The binder covers a surface of a bacterial SRPBCC family protein where helices rich in leucine and lysine run beside several strands and their loops.

Target sequence: MVTVNVRREIAAPVEDVFGTVADIDRFSAILPHSVKVEHLNGKKTGIGAKFRETRVMGKQENVNEFEITEYIENERVRMIADTNGTVWDTLFEVREEAGKTTIDVEMDARPHKLLPKLLNPLMKGLFRKGIEKDMDLLKEALETGNRDEVDEED

Starting minibinder, 94 residues: SEEERENLRYAIEVYRSLLEKAQAALALKRERRRRLRESGESAAKAERQVRVLERAIRKLKAKLAALEAGEGGEDLPSFDSLLEAYFYIMRELQ

Computed backbone of the complex, before any changes:
């Protein structure tokens, strides 16, 4: 099992940060390659909500199913996915401080197939960098949105 | 383009890292297999681990060599992160 932790400060209200990461329709909109999101059990949010995301990357079509396993509005959301022979268990925690939102991401990579069991423990730095990039994209998207609100005066 | 060059660098970095780590893991599993055979214990698990790593290393070497020679880079998807590149490559290996 590999665990990585990433923290960022985002100049946006906690409701915007949480509302984006907890809502796959919104989160997928800032991620490239996501071509389809399907809600599998009629629940859009909250514990037990299940959704399927299809990504197309070159000639590969990757279908990943997610389940929300923890949910406290504007505080935390946890989701799991089983892909590439690994269960990816990601916890997002948010809190507002001094008009900004701190987001903490903890991801556990739990392999169940032979190749990822052999390689995942060695790739911790790569996993951390990947989450850092995703959080930087989130930060840019949300902070650009705040700038656009100010620019609307024109 | 600059974005295509950056994407290629991401992919090469992931392929190189995976290859290096797979080679190190292979050495450890080959040593484990040797010790088990010497002790008379079953080496079946270690043998399977060795075969899986050998196959992955062959694929990684072939792909990395092509990319470093300027071949196949245009077929790579656009990656936003090294993690996306890892997912793509792991699917190729499996």
């Amino acid at each position: 099992m590999v665990t990585v932790n990433v923290r960022r400060e985002i100049a946006a209200p906690v409701e915007d940060v949480f509302g984006t990461v907890a809502d796959i329709d919104r989160f997928s909109a800032i991620l490239p390659h996501s071509v389809k999101v399907e809600h599998l059990n009629g629940k859009k949010t909250g514990i037990g909500a299940k959704f399927r995301e299809t990504r197309v990357m070159g000639k590969q079509e990757n279908v990943n199913e997610f389940e929300i396993t923890e949910y406290i509005e504007n505080e935390r959301v946890r989701m799991i996915a089983d892909t590439n022979g690994t269960v990816w268990d990601t916890l997002f925690e948010v809190r507002e401080e001094a008009g900004k939102t701190t987001i903490d991401v903890e991801m556990d990579a739990r392999p169940h197939k032979l190749l990822p069991k052999l390689l995942n423990p060695l790739m911790k730095g790569l996993f951390r960098k990947g989450i850092e990039k995703d959080m930087d994209l989130l930060k840019e998207a949300l902070e650009t949105g705040n700038r656009d609100e100010v620019d609307e005066e024109d | 383009s600059e974005e295509e060059r950056e994407n290629l660098r991401y992919a090469i970095e992931v392929y190189r890292s995976l290859l290096e780590k797979a080679q190190a893991a292979l050495a450890l599993k080959r040593e484990r297999r040797r010790r088990l055979r010497e002790s008379g214990e079953s080496a079946a698990k270690a043998e399977r681990q060795v075969r899986v790593l050998e196959r992955a290393i062959r694929k990684l070497k072939a792909k990395l060599a092509a990319l470093e020679a300027g071949e196949g880079g245009e077929d790579l998807p656009s990656f936003d992160s090294l993690l996306e590149a890892y997912f793509y490559i792991m699917r190729e290996l499996q």

Every structure and every statement about binding here comes from computer prediction, not measurement. Each mutant is built on and compared with the template, the best design so far. Changed residues belong to the binder, and the residues they touch belong to the target.

## Positions 49 and 82

What happens with glutamate in place of Gln49 and alanine in place of Leu82? Gln49, in the second helix, touches Leu118, while Leu82, in the third, rests on Leu126 and Lys129.

Result: The mutant is a better predicted binder and becomes the template. Glu49 reaches Leu114 as well as Leu118, and Ala82 keeps only Leu126. Either change could be responsible.

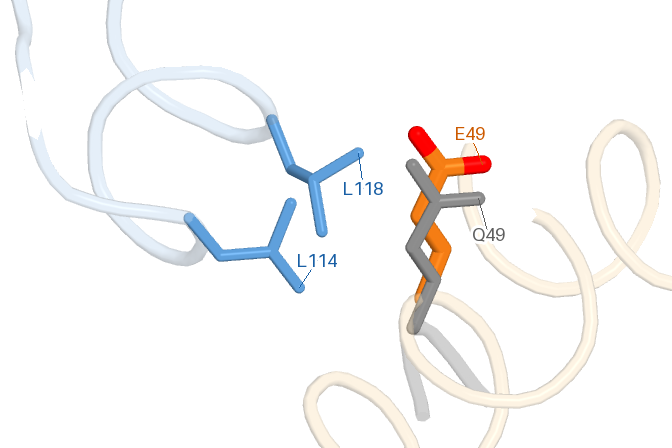
Glutamate in place of Gln49 beside Leu114 and Leu118, with the old side chain gray, the new one orange and target residues blue. Dashes in these pictures mark polar contacts in a single prediction; the text counts only contacts that most of the models share.

## Position 94

What does glutamate in place of Gln94 do? This terminal residue hydrogen-bonds to the backbone of target Asn84.

Result: The modelled interface is about as good, and the template stays. Glu94 finds no lasting partner, so that bond seems dispensable.

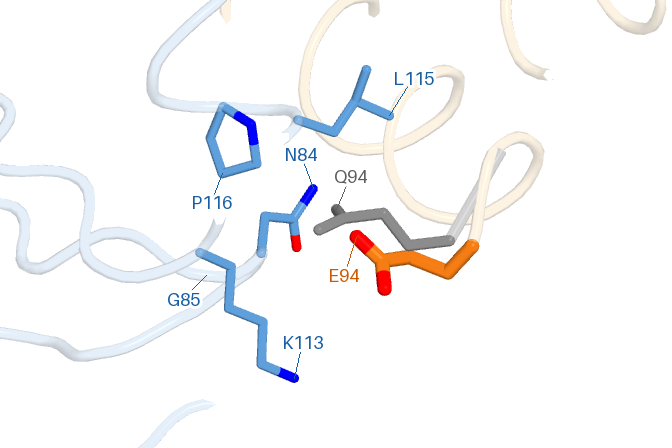
Glutamate in place of Gln94, near target Asn84, Leu115 and Pro116.

## Positions 56 and 91

What about glutamate in place of Ala56 and asparagine in place of Arg91? Ala56 lies against Leu115. Arg91, in the third helix, touches Gln60 and hydrogen-bonds to Asn62.

Result: The modelled interface deteriorates sharply, and both changes are dropped. Asn91 hydrogen-bonds to Gln60 and Asn62, but binder Glu84 loses its salt bridge to Arg55. Glu56 puts a charge against oily Leu115, which may be costly, as may shortening the arginine.

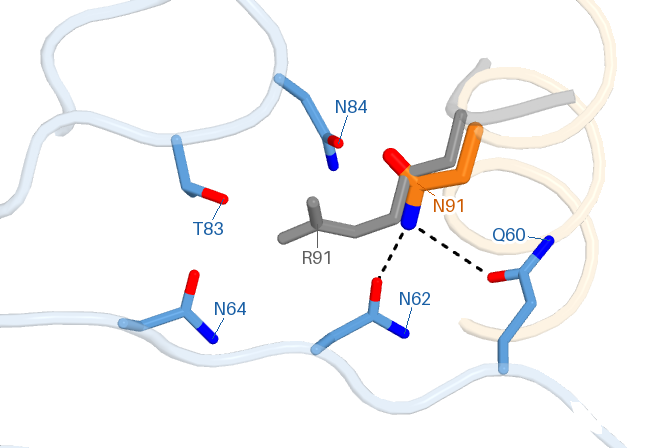
Asparagine in place of Arg91, near target Gln60 and Asn62.

## Position 90

How does glutamine in place of Met90 fare? This third-helix methionine packs against Asn84, Leu115, Pro116 and Leu119.

Result: The mutant is a far better predicted binder and takes over as template. Gln90 keeps Leu119 and hydrogen-bonds to the Asn84 backbone. Its amide probably suits this border between polar and oily surface.

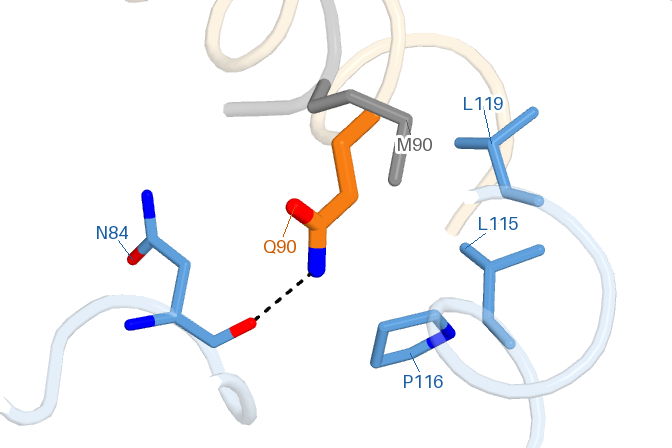
Glutamine in place of Met90, with target Asn84, Leu115, Pro116 and Leu119.

## Positions 10 and 75

What follows from phenylalanine in place of Tyr10 and glutamate in place of Asp75? Tyr10, in the first helix, hydrogen-bonds to Lys129, and the loop residue Asp75 forms a salt bridge with Lys59.

Result: Predicted binding hardly moves, so the template stands. Both new residues only graze those lysines, suggesting that neither polar link is essential.

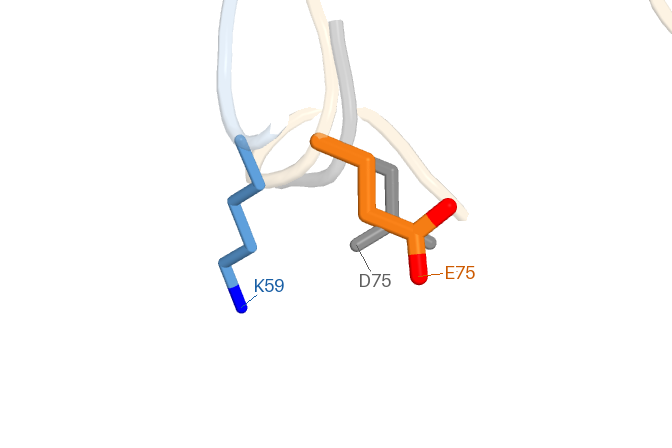
Glutamate in place of Asp75, near target Lys59.

## Position 84

What is the effect of phenylalanine in place of Glu84? This third-helix glutamate touches Met57 and forms a salt bridge with Arg55.

Result: The modelled interface holds level, and Glu84 stays. The ring spreads over His33, Arg55, Val56, Met57, Gln60 and Asn62, so wider packing may offset the lost charge pair.

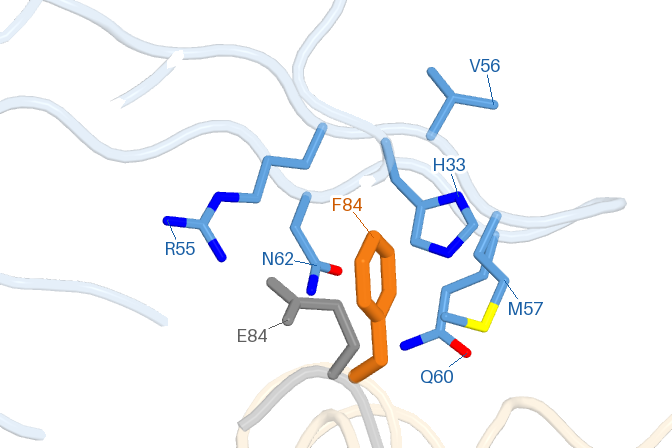
Phenylalanine in place of Glu84, among target His33, Arg55, Met57 and Gln60.

## Positions 84 and 93

And arginine in place of Glu84, with phenylalanine in place of Leu93? Glu84 pairs with Arg55, and Leu93, ending the third helix, touches Leu119.

Result: This is a much poorer predicted binder and is set aside. Arg84 hydrogen-bonds to the Pro32 backbone but sits close to Arg55, while Phe93 shifts to Leu115. Repulsion between the arginines is plausible, though the ring may share the blame.

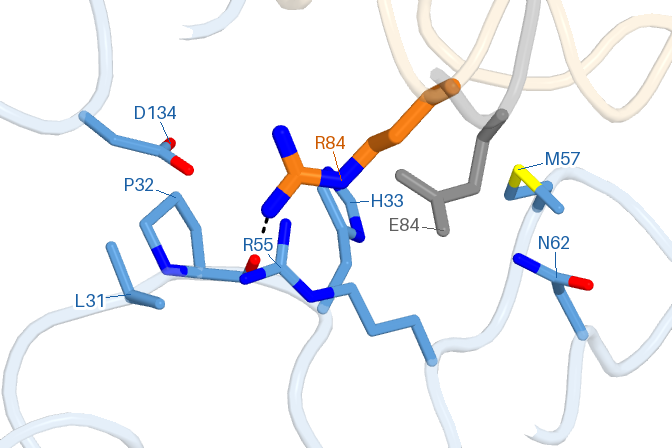
Arginine in place of Glu84, near target Pro32, His33 and Arg55.

## Positions 81 and 90

What comes of isoleucine in place of Ser81 and leucine in place of Gln90? Ser81, in the loop, brushes His33. Gln90 bonds to the Asn84 backbone and touches Leu119.

Result: Predicted binding is much the same, and neither change is kept. Ile81 packs against His33 and Met57, and Leu90 against Leu115. Nonpolar contact may make up for the missing hydrogen bond.

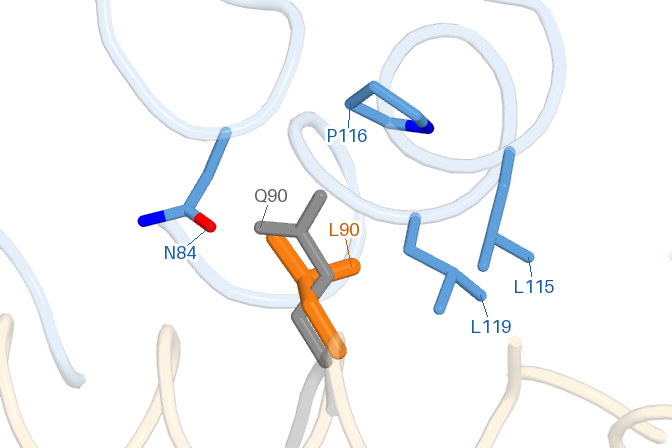
Leucine in place of Gln90, with target Asn84, Leu115 and Leu119.

## Positions 10 and 80

How does phenylalanine in place of Tyr10 combine with tyrosine in place of Asp80? Tyr10 bonds to Lys129, while Asp80, in the loop, skims Lys129, Gly130 and Lys133.

Result: The modelled interface deteriorates, and the pair is discarded. Phe10 has no stable contact, and Tyr80 meets Pro32, Lys133 and Leu137. Since Phe10 is tolerated alongside Glu75, suspicion falls on Tyr80.

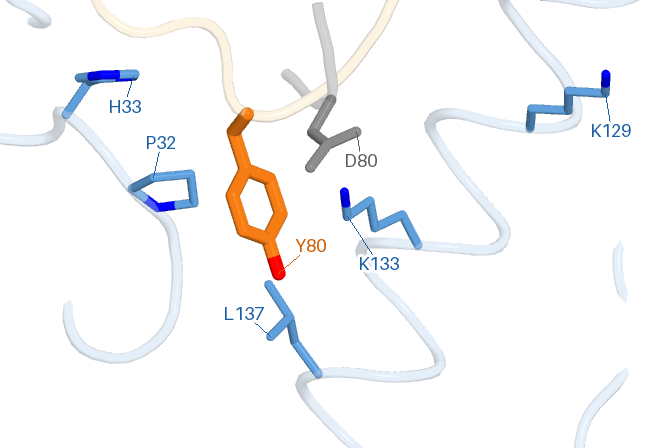
Tyrosine in place of Asp80, near target Pro32, Lys133 and Leu137.

## Position 80

What does tyrosine in place of Asp80 do alone? The aspartate lies loosely beside Lys129, Gly130 and Lys133.

Result: The mutant is a far poorer predicted binder, so Asp80 remains. Tyr80 packs against Pro32 and Lys133, but binder Gln90 and Arg91 lose hydrogen bonds to Asn84 and Gln60. A small acid probably suits the nearby lysines better than a bulky ring. The contacts leave unexplained why the loss is larger without Phe10.

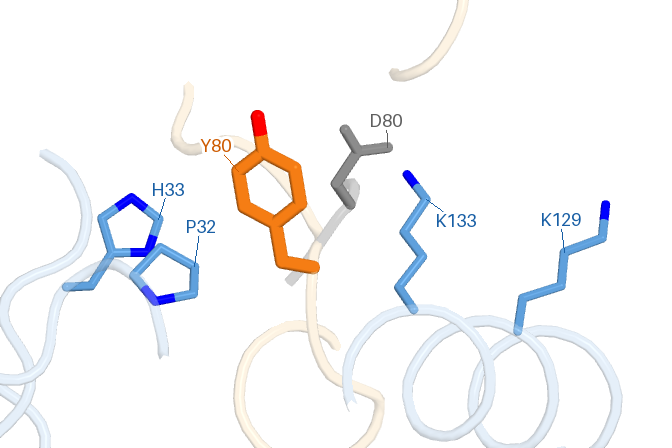
Tyrosine in place of Asp80, near target Pro32, Lys129 and Lys133.

## Positions 87 and 90

What happens with tryptophan in place of Phe87 and glutamate in place of Gln90? Phe87, midway along the third helix, touches Asn62, Thr83, Asn84 and Trp88. Gln90 bonds to the Asn84 backbone.

Result: The modelled interface shows no clear change, and the template is retained. Trp87 touches Met57 and Asn62, while Glu90 lies on Leu119 without the backbone bond. Both positions seem to allow some variety.

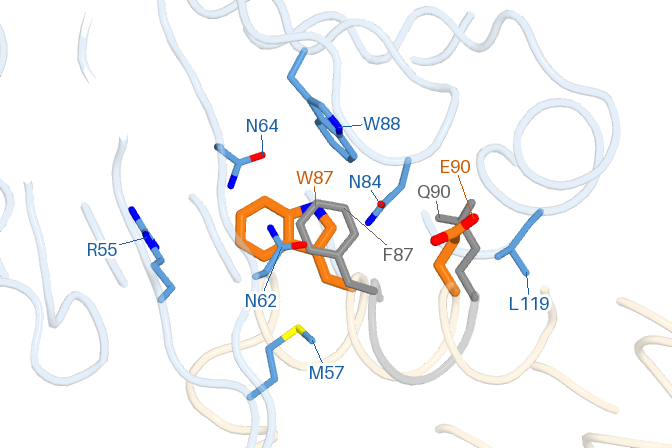
Tryptophan in place of Phe87 and glutamate in place of Gln90, with target Met57, Asn62 and Leu119.

## Positions 83 and 90

What about phenylalanine in place of both Leu83 and Gln90? Leu83, early in the third helix, touches Trp88 and Phe127. Gln90 contacts Asn84 and Leu119.

Result: The modelled interface improves, making this the template. Phe83 nestles among Met107, Phe127, Gly130 and Ile131, while Phe90 covers Asn84, Leu115, Pro116 and Leu119. Fuller burial of oily surface is the likely reason, but the two contributions cannot be separated.

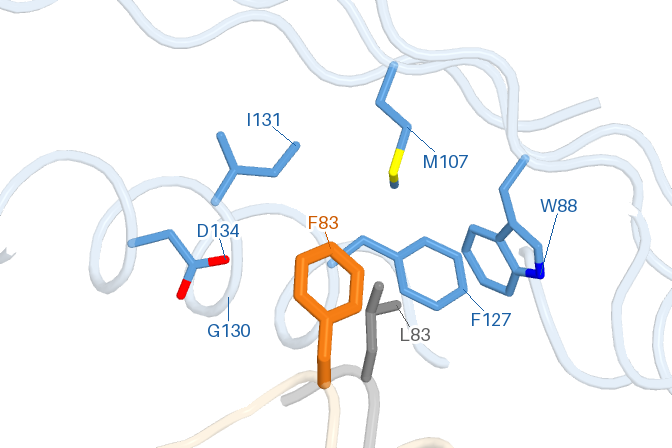
Phenylalanine in place of Leu83, among target Met107, Phe127, Gly130 and Ile131.

## Position 78

Does glutamate in place of Ser78 matter? This loop serine makes only faint contact with His33.

Result: Predicted binding is essentially unchanged, and Ser78 stays. Glu78 hydrogen-bonds to His33, but water may compete for such a bond.

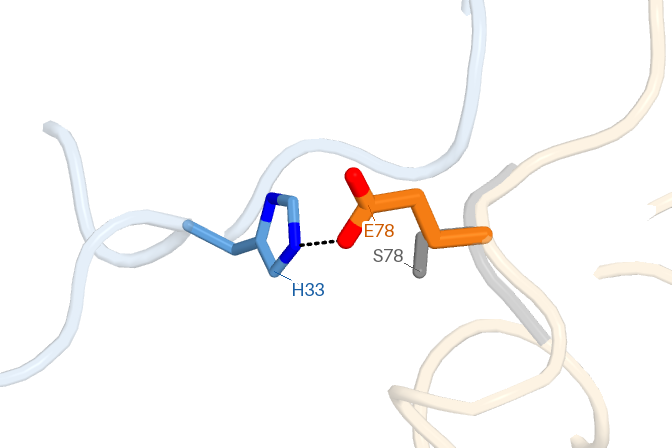
Glutamate in place of Ser78, beside target His33.

## Position 21

How does arginine in place of Lys21 fare? The lysine, in the first helix, leans on Leu122.

Result: The modelled interface neither improves nor deteriorates, so Lys21 is kept. Arg21 adds a hydrogen bond to the Leu122 backbone, while binder Leu18 loses Leu119, perhaps an even trade.

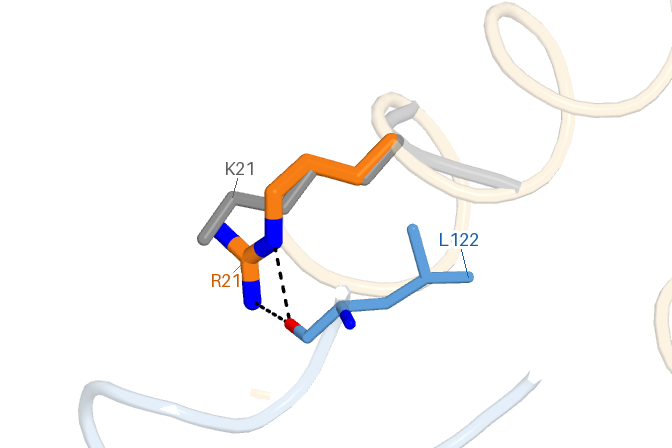
Arginine in place of Lys21, beside target Leu122.

## Positions 10 and 90

What follows from leucine in place of Tyr10 and methionine in place of Phe90? Tyr10 now only grazes Lys129, and Phe90 covers Asn84, Leu115, Pro116 and Leu119.

Result: A poorer predicted binder emerges, and the template holds. Leu10 has no lasting contact, and Met90 keeps the oily partners but misses Asn84. Flexible methionine may fit less well than the ring, though Leu10 could contribute.

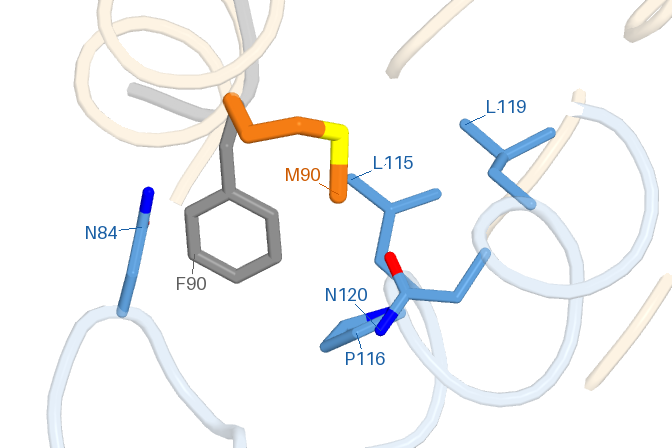
Methionine in place of Phe90, with target Asn84, Leu115, Pro116 and Leu119.

## Positions 21 and 84

What do arginine in place of Lys21 and phenylalanine in place of Glu84 do together? Lys21 touches Leu122, while Glu84 touches His33 and Met57 and pairs with Arg55.

Result: Predicted binding stays level, and neither is adopted. Arg21 again bonds to the Leu122 backbone, and Phe84 again spreads across the strands. Two separately neutral changes appear neutral in combination.

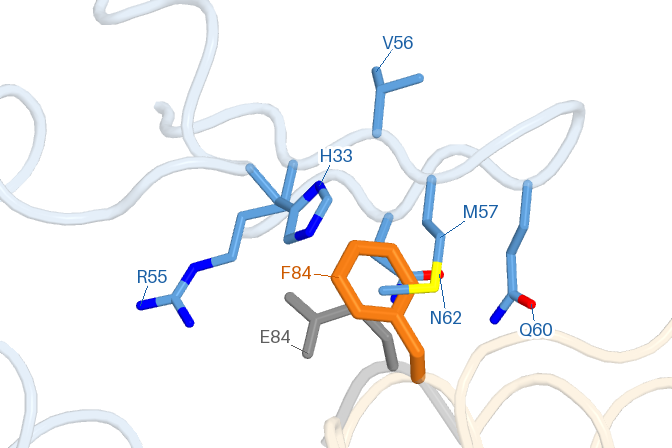
Phenylalanine in place of Glu84, with target His33, Arg55, Met57 and Asn62.

## Position 87

What does histidine in place of Phe87 bring? The phenyl ring now touches Met57, Asn62 and Trp88.

Result: The modelled interface is comparable, and Phe87 remains. His87 packs against Asn62, Thr83 and Trp88 and hydrogen-bonds to Asn84. This partly polar site seems to accept either ring.

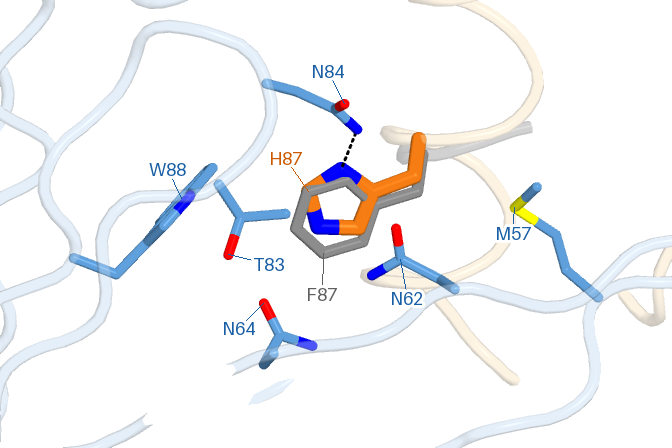
Histidine in place of Phe87, with target Asn62, Thr83, Asn84 and Trp88.

## What the target wants

The best design carries Glu49, Ala82, Phe83 and Phe90. It is a far better predicted binder than the start, with a confidently modelled interface.

Final sequence: SEEERENLRYAIEVYRSLLEKAQAALALKRERRRRLRESGESAAKAEREVRVLERAIRKLKAKLAALEAGEGGEDLPSFDSAFEAYFYIFRELQ

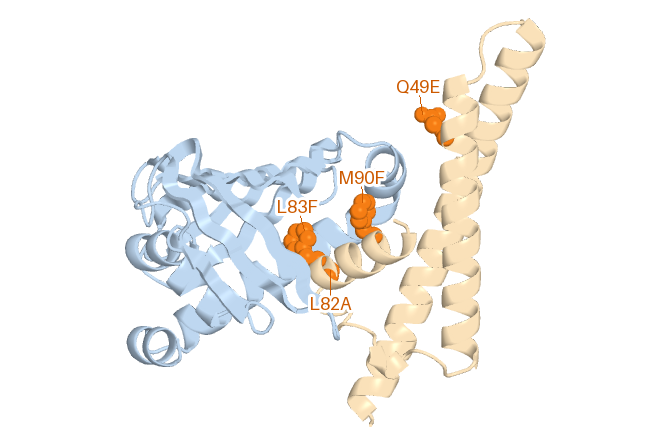
The final complex, with the target pale blue, the binder pale orange and side chains that differ from the start as orange spheres.

The predictions favor an aromatic face on the binder's third helix: Phe83 by target Phe127 and Ile131, Tyr86 on Trp88 and Met123, a ring at 87, and Phe90 over Leu115 and Leu119. Glutamine also serves well at 90. Binder Leu18, Val52 and Leu53 add nonpolar cover along the target's helices, and Arg91 hydrogen-bonds to the strand edge.

Near the target's positive charges, the predictions favor aspartate at binder position 80 and glutamate or phenylalanine at 84. Extra hydrogen bonds from 21 or 78 bring no predicted gain. Tyrosine at 80 and methionine at 90 are best avoided, as are the pairs Arg84 with Phe93 and Glu56 with Asn91.